Side-chain variation in a nanobody directed at an ABC transporter

The site on this ABC transporter posed a problem of mixed chemistry. Its largely helical surface set leucines, alanines and proline beside charged residues, so a binder had to cover nonpolar groups without leaving a charge cut off from both water and a partner.

The target, possibly a single domain of the transporter, had the sequence: MSIALRDARVRYGPLEALHGVSLVAPGPGLTVLLGRNGSGRTTTLRALAGAVPLSAGALVWDGVDVTRLPAFERARRGLCLVPERRAVFGSLTVRENLELGAADLPAALEAYPQLAPLLARRAGTLSGGEQRVLALARALSARPRVVLVDEPAQGMSPPVAARTYALLGALDACVVIAEQRLPPGLRERAGRTTYVHELRRGAVVFSGEAAETTVRSGGPPGSSGGPPGCGPSGPGVDRTGRGPRHGRRPWPSG

The starting nanobody, of 118 residues, had the sequence: EVQLVESGGGVVQPGGSLRLSCAASGFTIEYFDMYWYRQAAGIERELIATISRYGIIDYVDSVKGRFTISRDNSENTMYLQMNSLRAEDTGLYYCARPSPILKGAIYWGQGTLVTVSS

Computed backbone of the complex, before any changes:
């Protein structure tokens, strides 16, 4: 249960955006791609989803080379890239968005209870942050095997952001998110390891567990626990920083 | 935050009736499957009644015909009407809501005690 890139290169015309990226995202579990804008995080997620082709290298999913598998076929096999734009059907109600295709209304309302009073609203009338919540609720309610999300909490209030990270860390899925800084609560989680790949200029410069990284969180978006009366709770995390590094080498490519 | 609070338990003679309530907060009961469990002393919890989000109801054979599950969406509350109570119905009664997104997770109430004694 994993998805991996092996020496992956991606070009946009003459510009090479990924320069031989090797990384593994094990599942079930949470992997964070860390880096600044322009580091290759978004391109890496799009390459995993098949939204952009590799110009060289390979993509391996559950031990199978899927480098040439089209994006729609990866989606049929349970890979979900949460779209940044046009992620909701604006002319449909919130309820209709959550009942289409593989989406599941109870699961969406479990993920984001604030959607319940909005069910009769047309999705196009929601704020940008509300549409982001709807897009995530729709995608996660389908219970995908692999979930890819670029900056999942962008546009969210701190309590909603904290809920989002707690949920992503608790899914029975291979979850990959892109961030500039390690989100609060992800460095140490009860019963689950968070993995990190740091990207700079289209290359991996660090791979390891979140607890082993010198990267610090950007401060708490607000406190929250996991769901009441059940299993693991949501953890706290540290901000990216310039602490001492271990002498450890990056993981071998998978 | 999901919370479930049971009430309506008490002491009753054999053949008597009780109505249990489960007040829900932190979610809209209408959109979820809801369960009643019971636990006799020294025994694991037993599922006894279910109501689906579509209104489909099931009972275990030992309570079928005597117990009625229902809900009131305007009060966000589930009920268990228990008639023709027997000594073996004695136990701690819990309402529960399984998580549709977190595999294997169940939200539990604290329980309400039902004692059937002569």

All structures, and all judgements of whether a mutation strengthened, weakened or preserved binding, were computed rather than measured. Numbering ran sequentially along each chain, not by an antibody scheme. Each design was compared with the baseline, the best design up to that point.

In the starting model, all three of the nanobody's binding loops, CDR1 to CDR3, met the target. Its Y31 and F32 lay near target L109, its R53 paired with target D104, and its CDR3 ran from target E110 towards A170 and L171.

(1) The A105K variant's predicted affinity rose above that of the starting design, and it became the baseline. Neither alanine nor lysine at this CDR3 position kept a steady contact with the target, although the binder's pose shifted. The effect may have been indirect, since the contacts did not explain it.

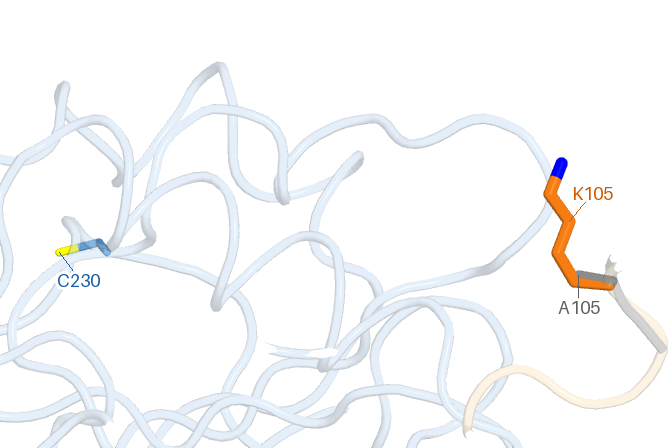
A105K, with the old side chain in gray, the new one in orange and target C230 in blue. These views use one predicted model apiece and draw its polar contacts as dashes; the text goes by what most predictions agree on, which may be fewer bonds.

(2) On this prediction, Y31V would make binding weaker, and it was not kept. The CDR1 tyrosine had rested against target L105, L109 and L119, whereas valine reached only L109. Valine was suitably nonpolar but apparently too short to span these leucines.

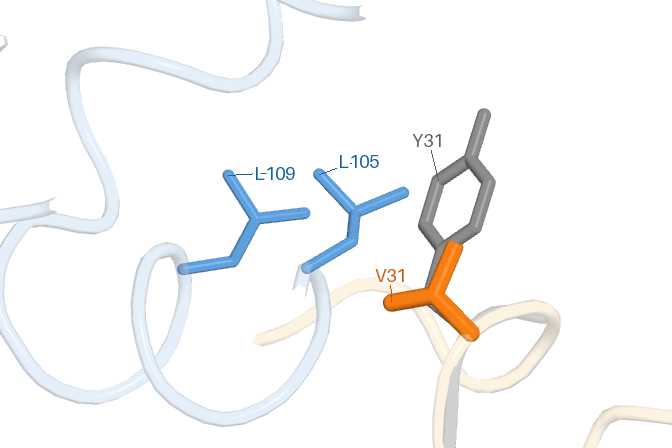
Y31V with target L105 and L109, the old binder superimposed on the new pose.

(3) For mutant Y31N, computed binding was greatly diminished. The tyrosine's contacts with the target leucines gave way to a complex that could not be modelled reliably. A small polar amide was presumably a poor substitute for an aromatic ring on a hydrocarbon surface.

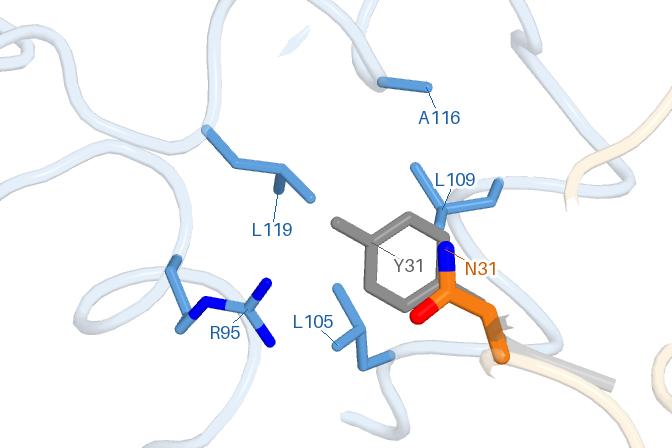
Y31N with target R95, L105, L109, A116 and L119.

(4) The Y31A variant's expected affinity sank far below the baseline. Alanine removed the ring that had covered the target leucines, and the binder's placement became uncertain. Together, the substitutions suggested that this position needed a large nonpolar surface, and Y31 was retained.

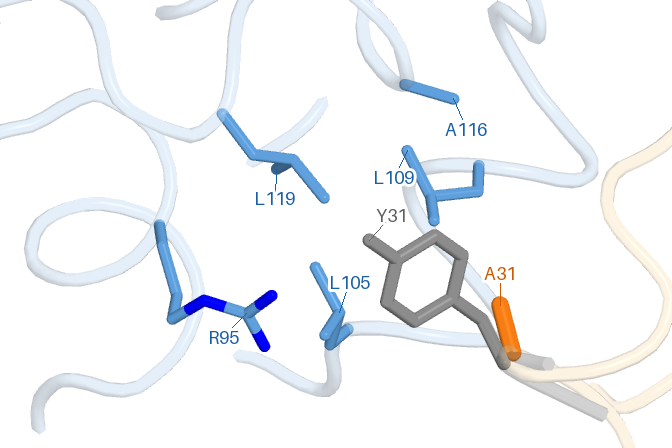
Y31A superimposed on the earlier pose, with target R95, L105, L109, A116 and L119.

(5) According to the model, S99D would make binding much weaker, and it was set aside. The CDR3 serine had formed a hydrogen bond to target E110, while the variant had no dependable pose. Aspartate replaced a hydrogen-bond donor with a negative charge, which probably repelled the glutamate.

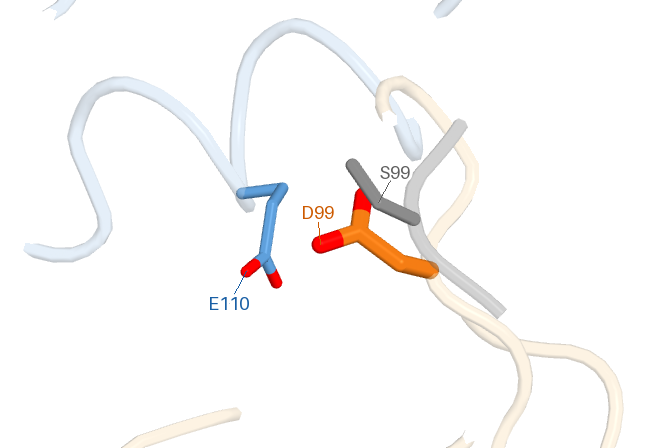
S99D with target E110.

(6) In mutant R53G, predicted binding was roughly preserved, and the baseline stood. The CDR2 arginine had formed a salt bridge with target D104 and touched P106. Glycine made no lasting contact, although binder L102 gained one with target L171. Either this compensated, or the salt bridge contributed little, as is common where water competes for the charges.

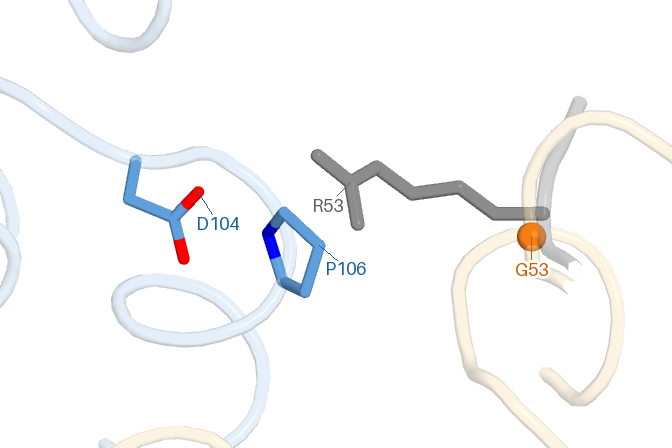
R53G with target D104 and P106.

(7) The S99Y variant's computed affinity fell far below the baseline, so serine stayed. Tyrosine offered a hydroxyl like the one that had bonded to target E110, yet no trustworthy binding arrangement emerged. Its ring probably carried that group too far out or crowded its neighbours, suggesting that size mattered here as well as charge.

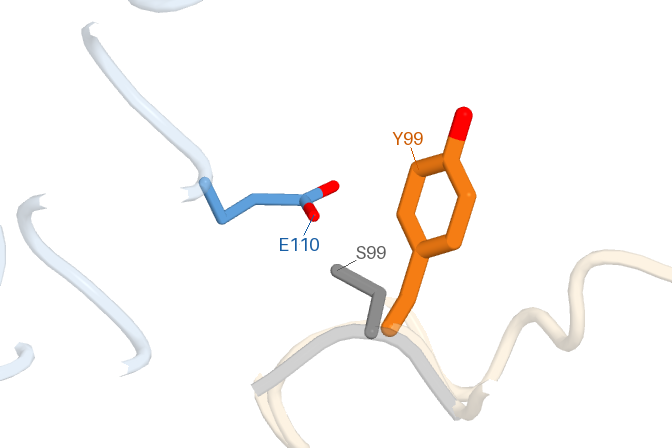
S99Y superimposed on the earlier pose, with target E110.

(8) On this prediction, I101L would make binding stronger, and it joined A105K in the baseline. The CDR3 isoleucine had contacted target A107, E110, L140, L167 and L171. Leucine exchanged L140 and L167 for A111, while neighbouring binder L102 gained contact with target L171. Because the two side chains are isomers, the benefit probably came from shape, with branching farther from the backbone suiting the target helix.

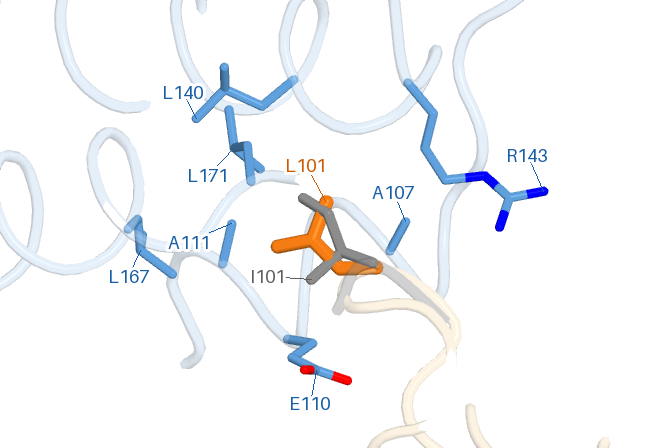
I101L with target A107, E110, A111, L140, R143, L167 and L171.

(9) Mutant F32Y showed diminished binding in the model and was not carried forward. The CDR1 phenylalanine had lain against target P106, L109 and E110. Tyrosine added hydrogen bonds to the backbone of P106 and E110 but lost L109. The new bonds may not have repaid that loss and the cost of stripping water from the hydroxyl.

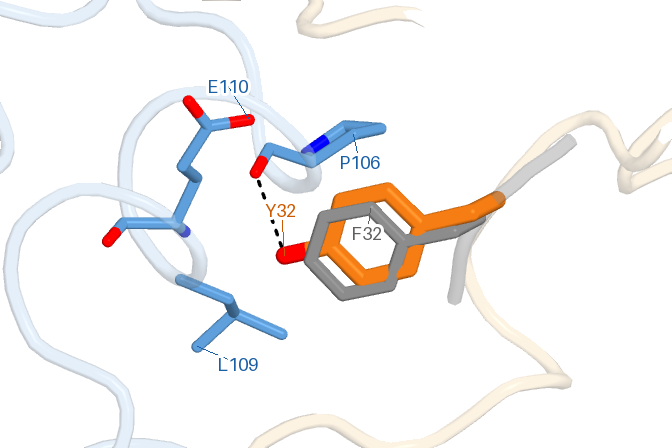
F32Y with target P106, L109 and E110.

(10) The T28V variant's predicted affinity stayed about level with the baseline, which was left unchanged. Threonine and valine alike only grazed target A116. This CDR1 position seemed too peripheral for the exchange of a hydroxyl for a methyl to matter.

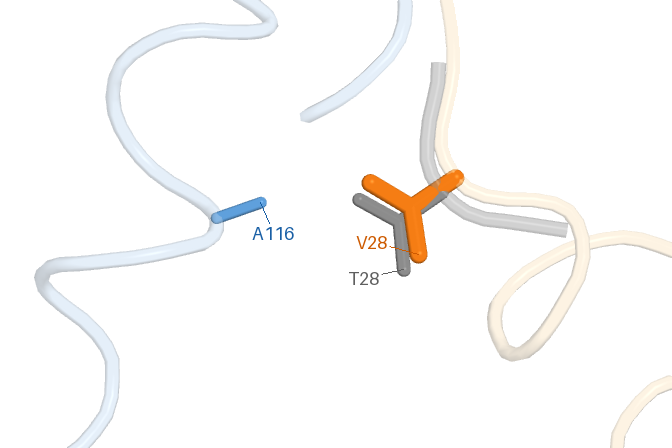
T28V with target A116.

(11) By computation, F32H would make binding much weaker, and phenylalanine was kept. Where its ring had covered target P106, L109 and E110, histidine left the binder without a well-defined pose. Both replacements tried here were aromatic but more polar, which suggested that the position favored a plain hydrocarbon ring.

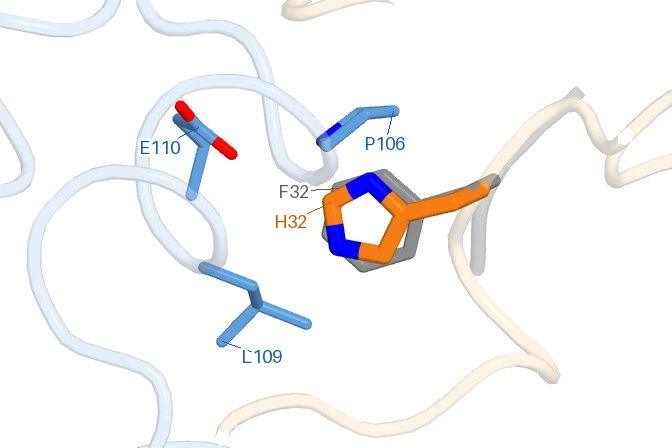
F32H with target P106, L109 and E110.

(12) For mutant P100Q, modelled binding was essentially preserved, and the baseline kept proline. That CDR3 residue had touched target P106, A107 and E110. Glutamine still lay against P106 and A107, and formed backbone hydrogen bonds with E110 and R143. Binder R97 also settled against target E110, and binder L101 gained a backbone hydrogen bond to it. These additions brought no clear advantage, perhaps because the loop lost proline's rigidity.

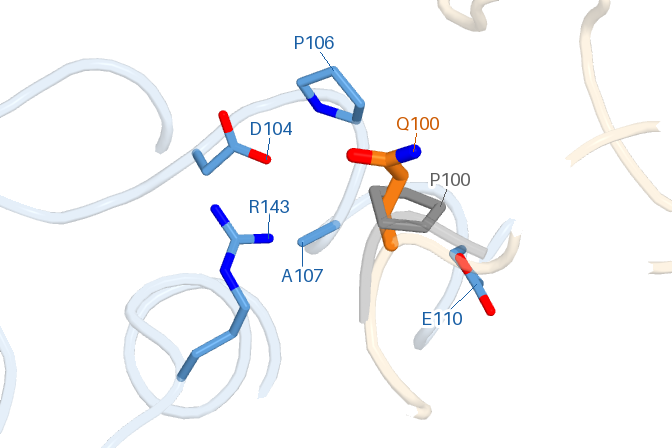
P100Q with target D104, P106, A107, E110 and R143.

(13) The R97E variant's expected affinity dropped far below the baseline, and the mutation was discarded. The CDR3 arginine had formed a salt bridge with target E110, and with its charge reversed the binder could not be placed reliably. As with S99D, an acid near that glutamate probably turned attraction into repulsion.

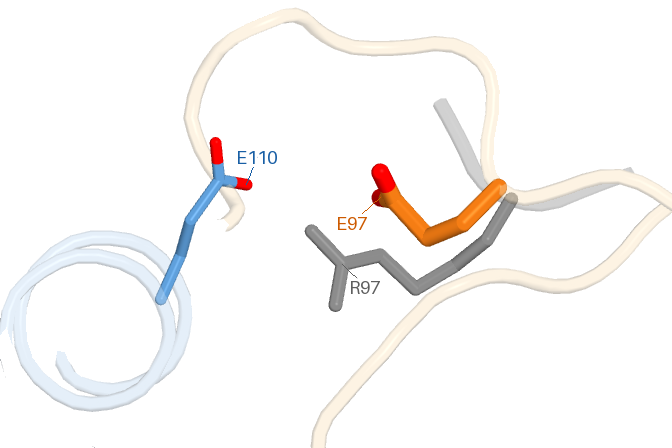
R97E superimposed on the earlier pose, with target E110.

(14) On this prediction, L102F would make binding stronger, and it entered the baseline. Both residues at this CDR3 position contacted target A170 and L171. Elsewhere, binder R97 gained close contact with target E110, while binder L101 lost touch with target L171. The broader ring may have covered the same nonpolar patch more fully, although the contacts alone did not establish this.

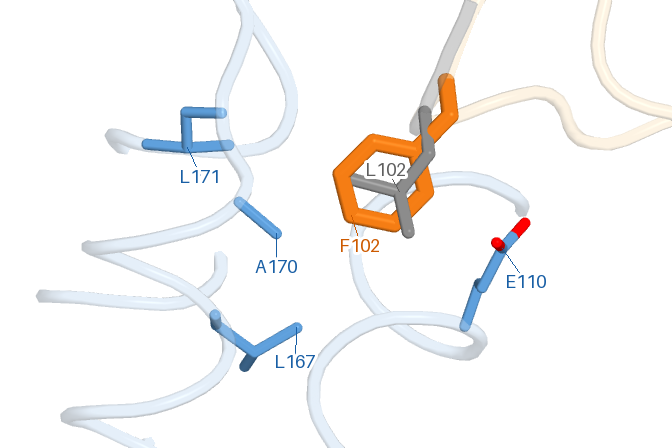
L102F with target E110, L167, A170 and L171.

(15) In mutant L101T, predicted binding was greatly diminished, so leucine remained. Its contacts with target A107, E110 and A111 were replaced by a hydrogen bond from threonine to E110, and the pose shifted. Binder P100 gained contact with that glutamate, but binder R97 no longer lay closely against it and binder Y107 lost its hydrogen bond to it. Binder F102 also parted from target A170. A small polar residue apparently could not seat the loop as leucine had.

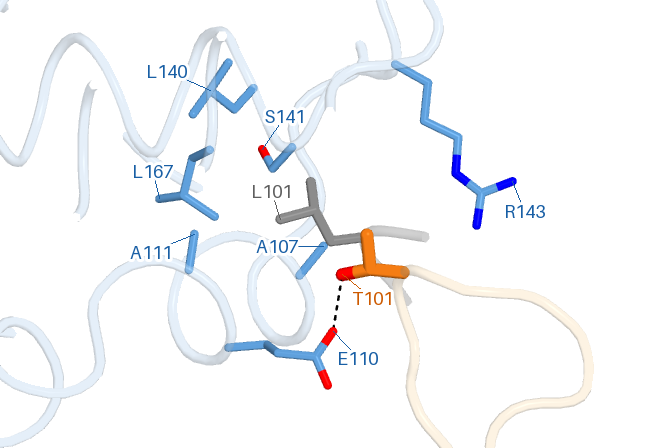
L101T with target A107, E110, A111, L140, S141, R143 and L167.

The best design overall, A105K/I101L/L102F, had a confidently modelled interface and was predicted to bind far better than the start. Its sequence was: EVQLVESGGGVVQPGGSLRLSCAASGFTIEYFDMYWYRQAAGIERELIATISRYGIIDYVDSVKGRFTISRDNSENTMYLQMNSLRAEDTGLYYCARPSPLFKGKIYWGQGTLVTVSS

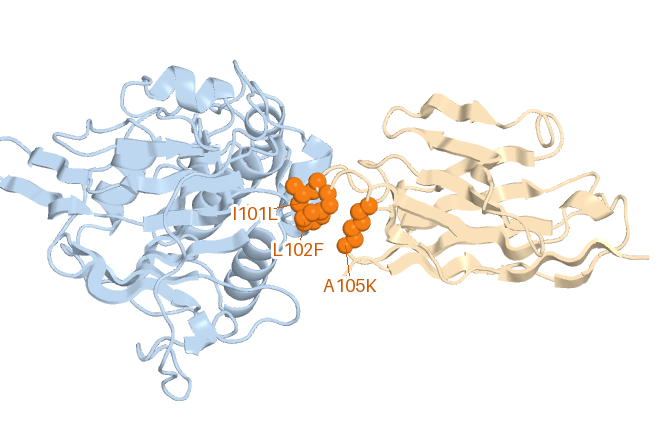
The whole final complex, with the target in pale blue, the binder in pale orange and the side chains of A105K/I101L/L102F as orange spheres.

The predictions favored a binder that gave target E110 polar partners and covered the nonpolar surface on either side. The partners were a positive R97, a small hydrogen-bond donor at S99, and Y107, which was not varied. In CDR1, the models preferred a large aromatic Y31 over the target leucines and a nonpolar F32 ring against target P106 and L109. In CDR3, they preferred leucine at 101 against target A107 and A111, phenylalanine at 102 against target A170 and L171, and, for unclear reasons, lysine at 105. Binder positions 28, 53 and 100 tolerated the substitutions tried. The predictions disfavored acids facing target E110, bulk at binder position 99, smaller side chains at 31, and added polarity at 32 or 101, even where it brought new hydrogen bonds.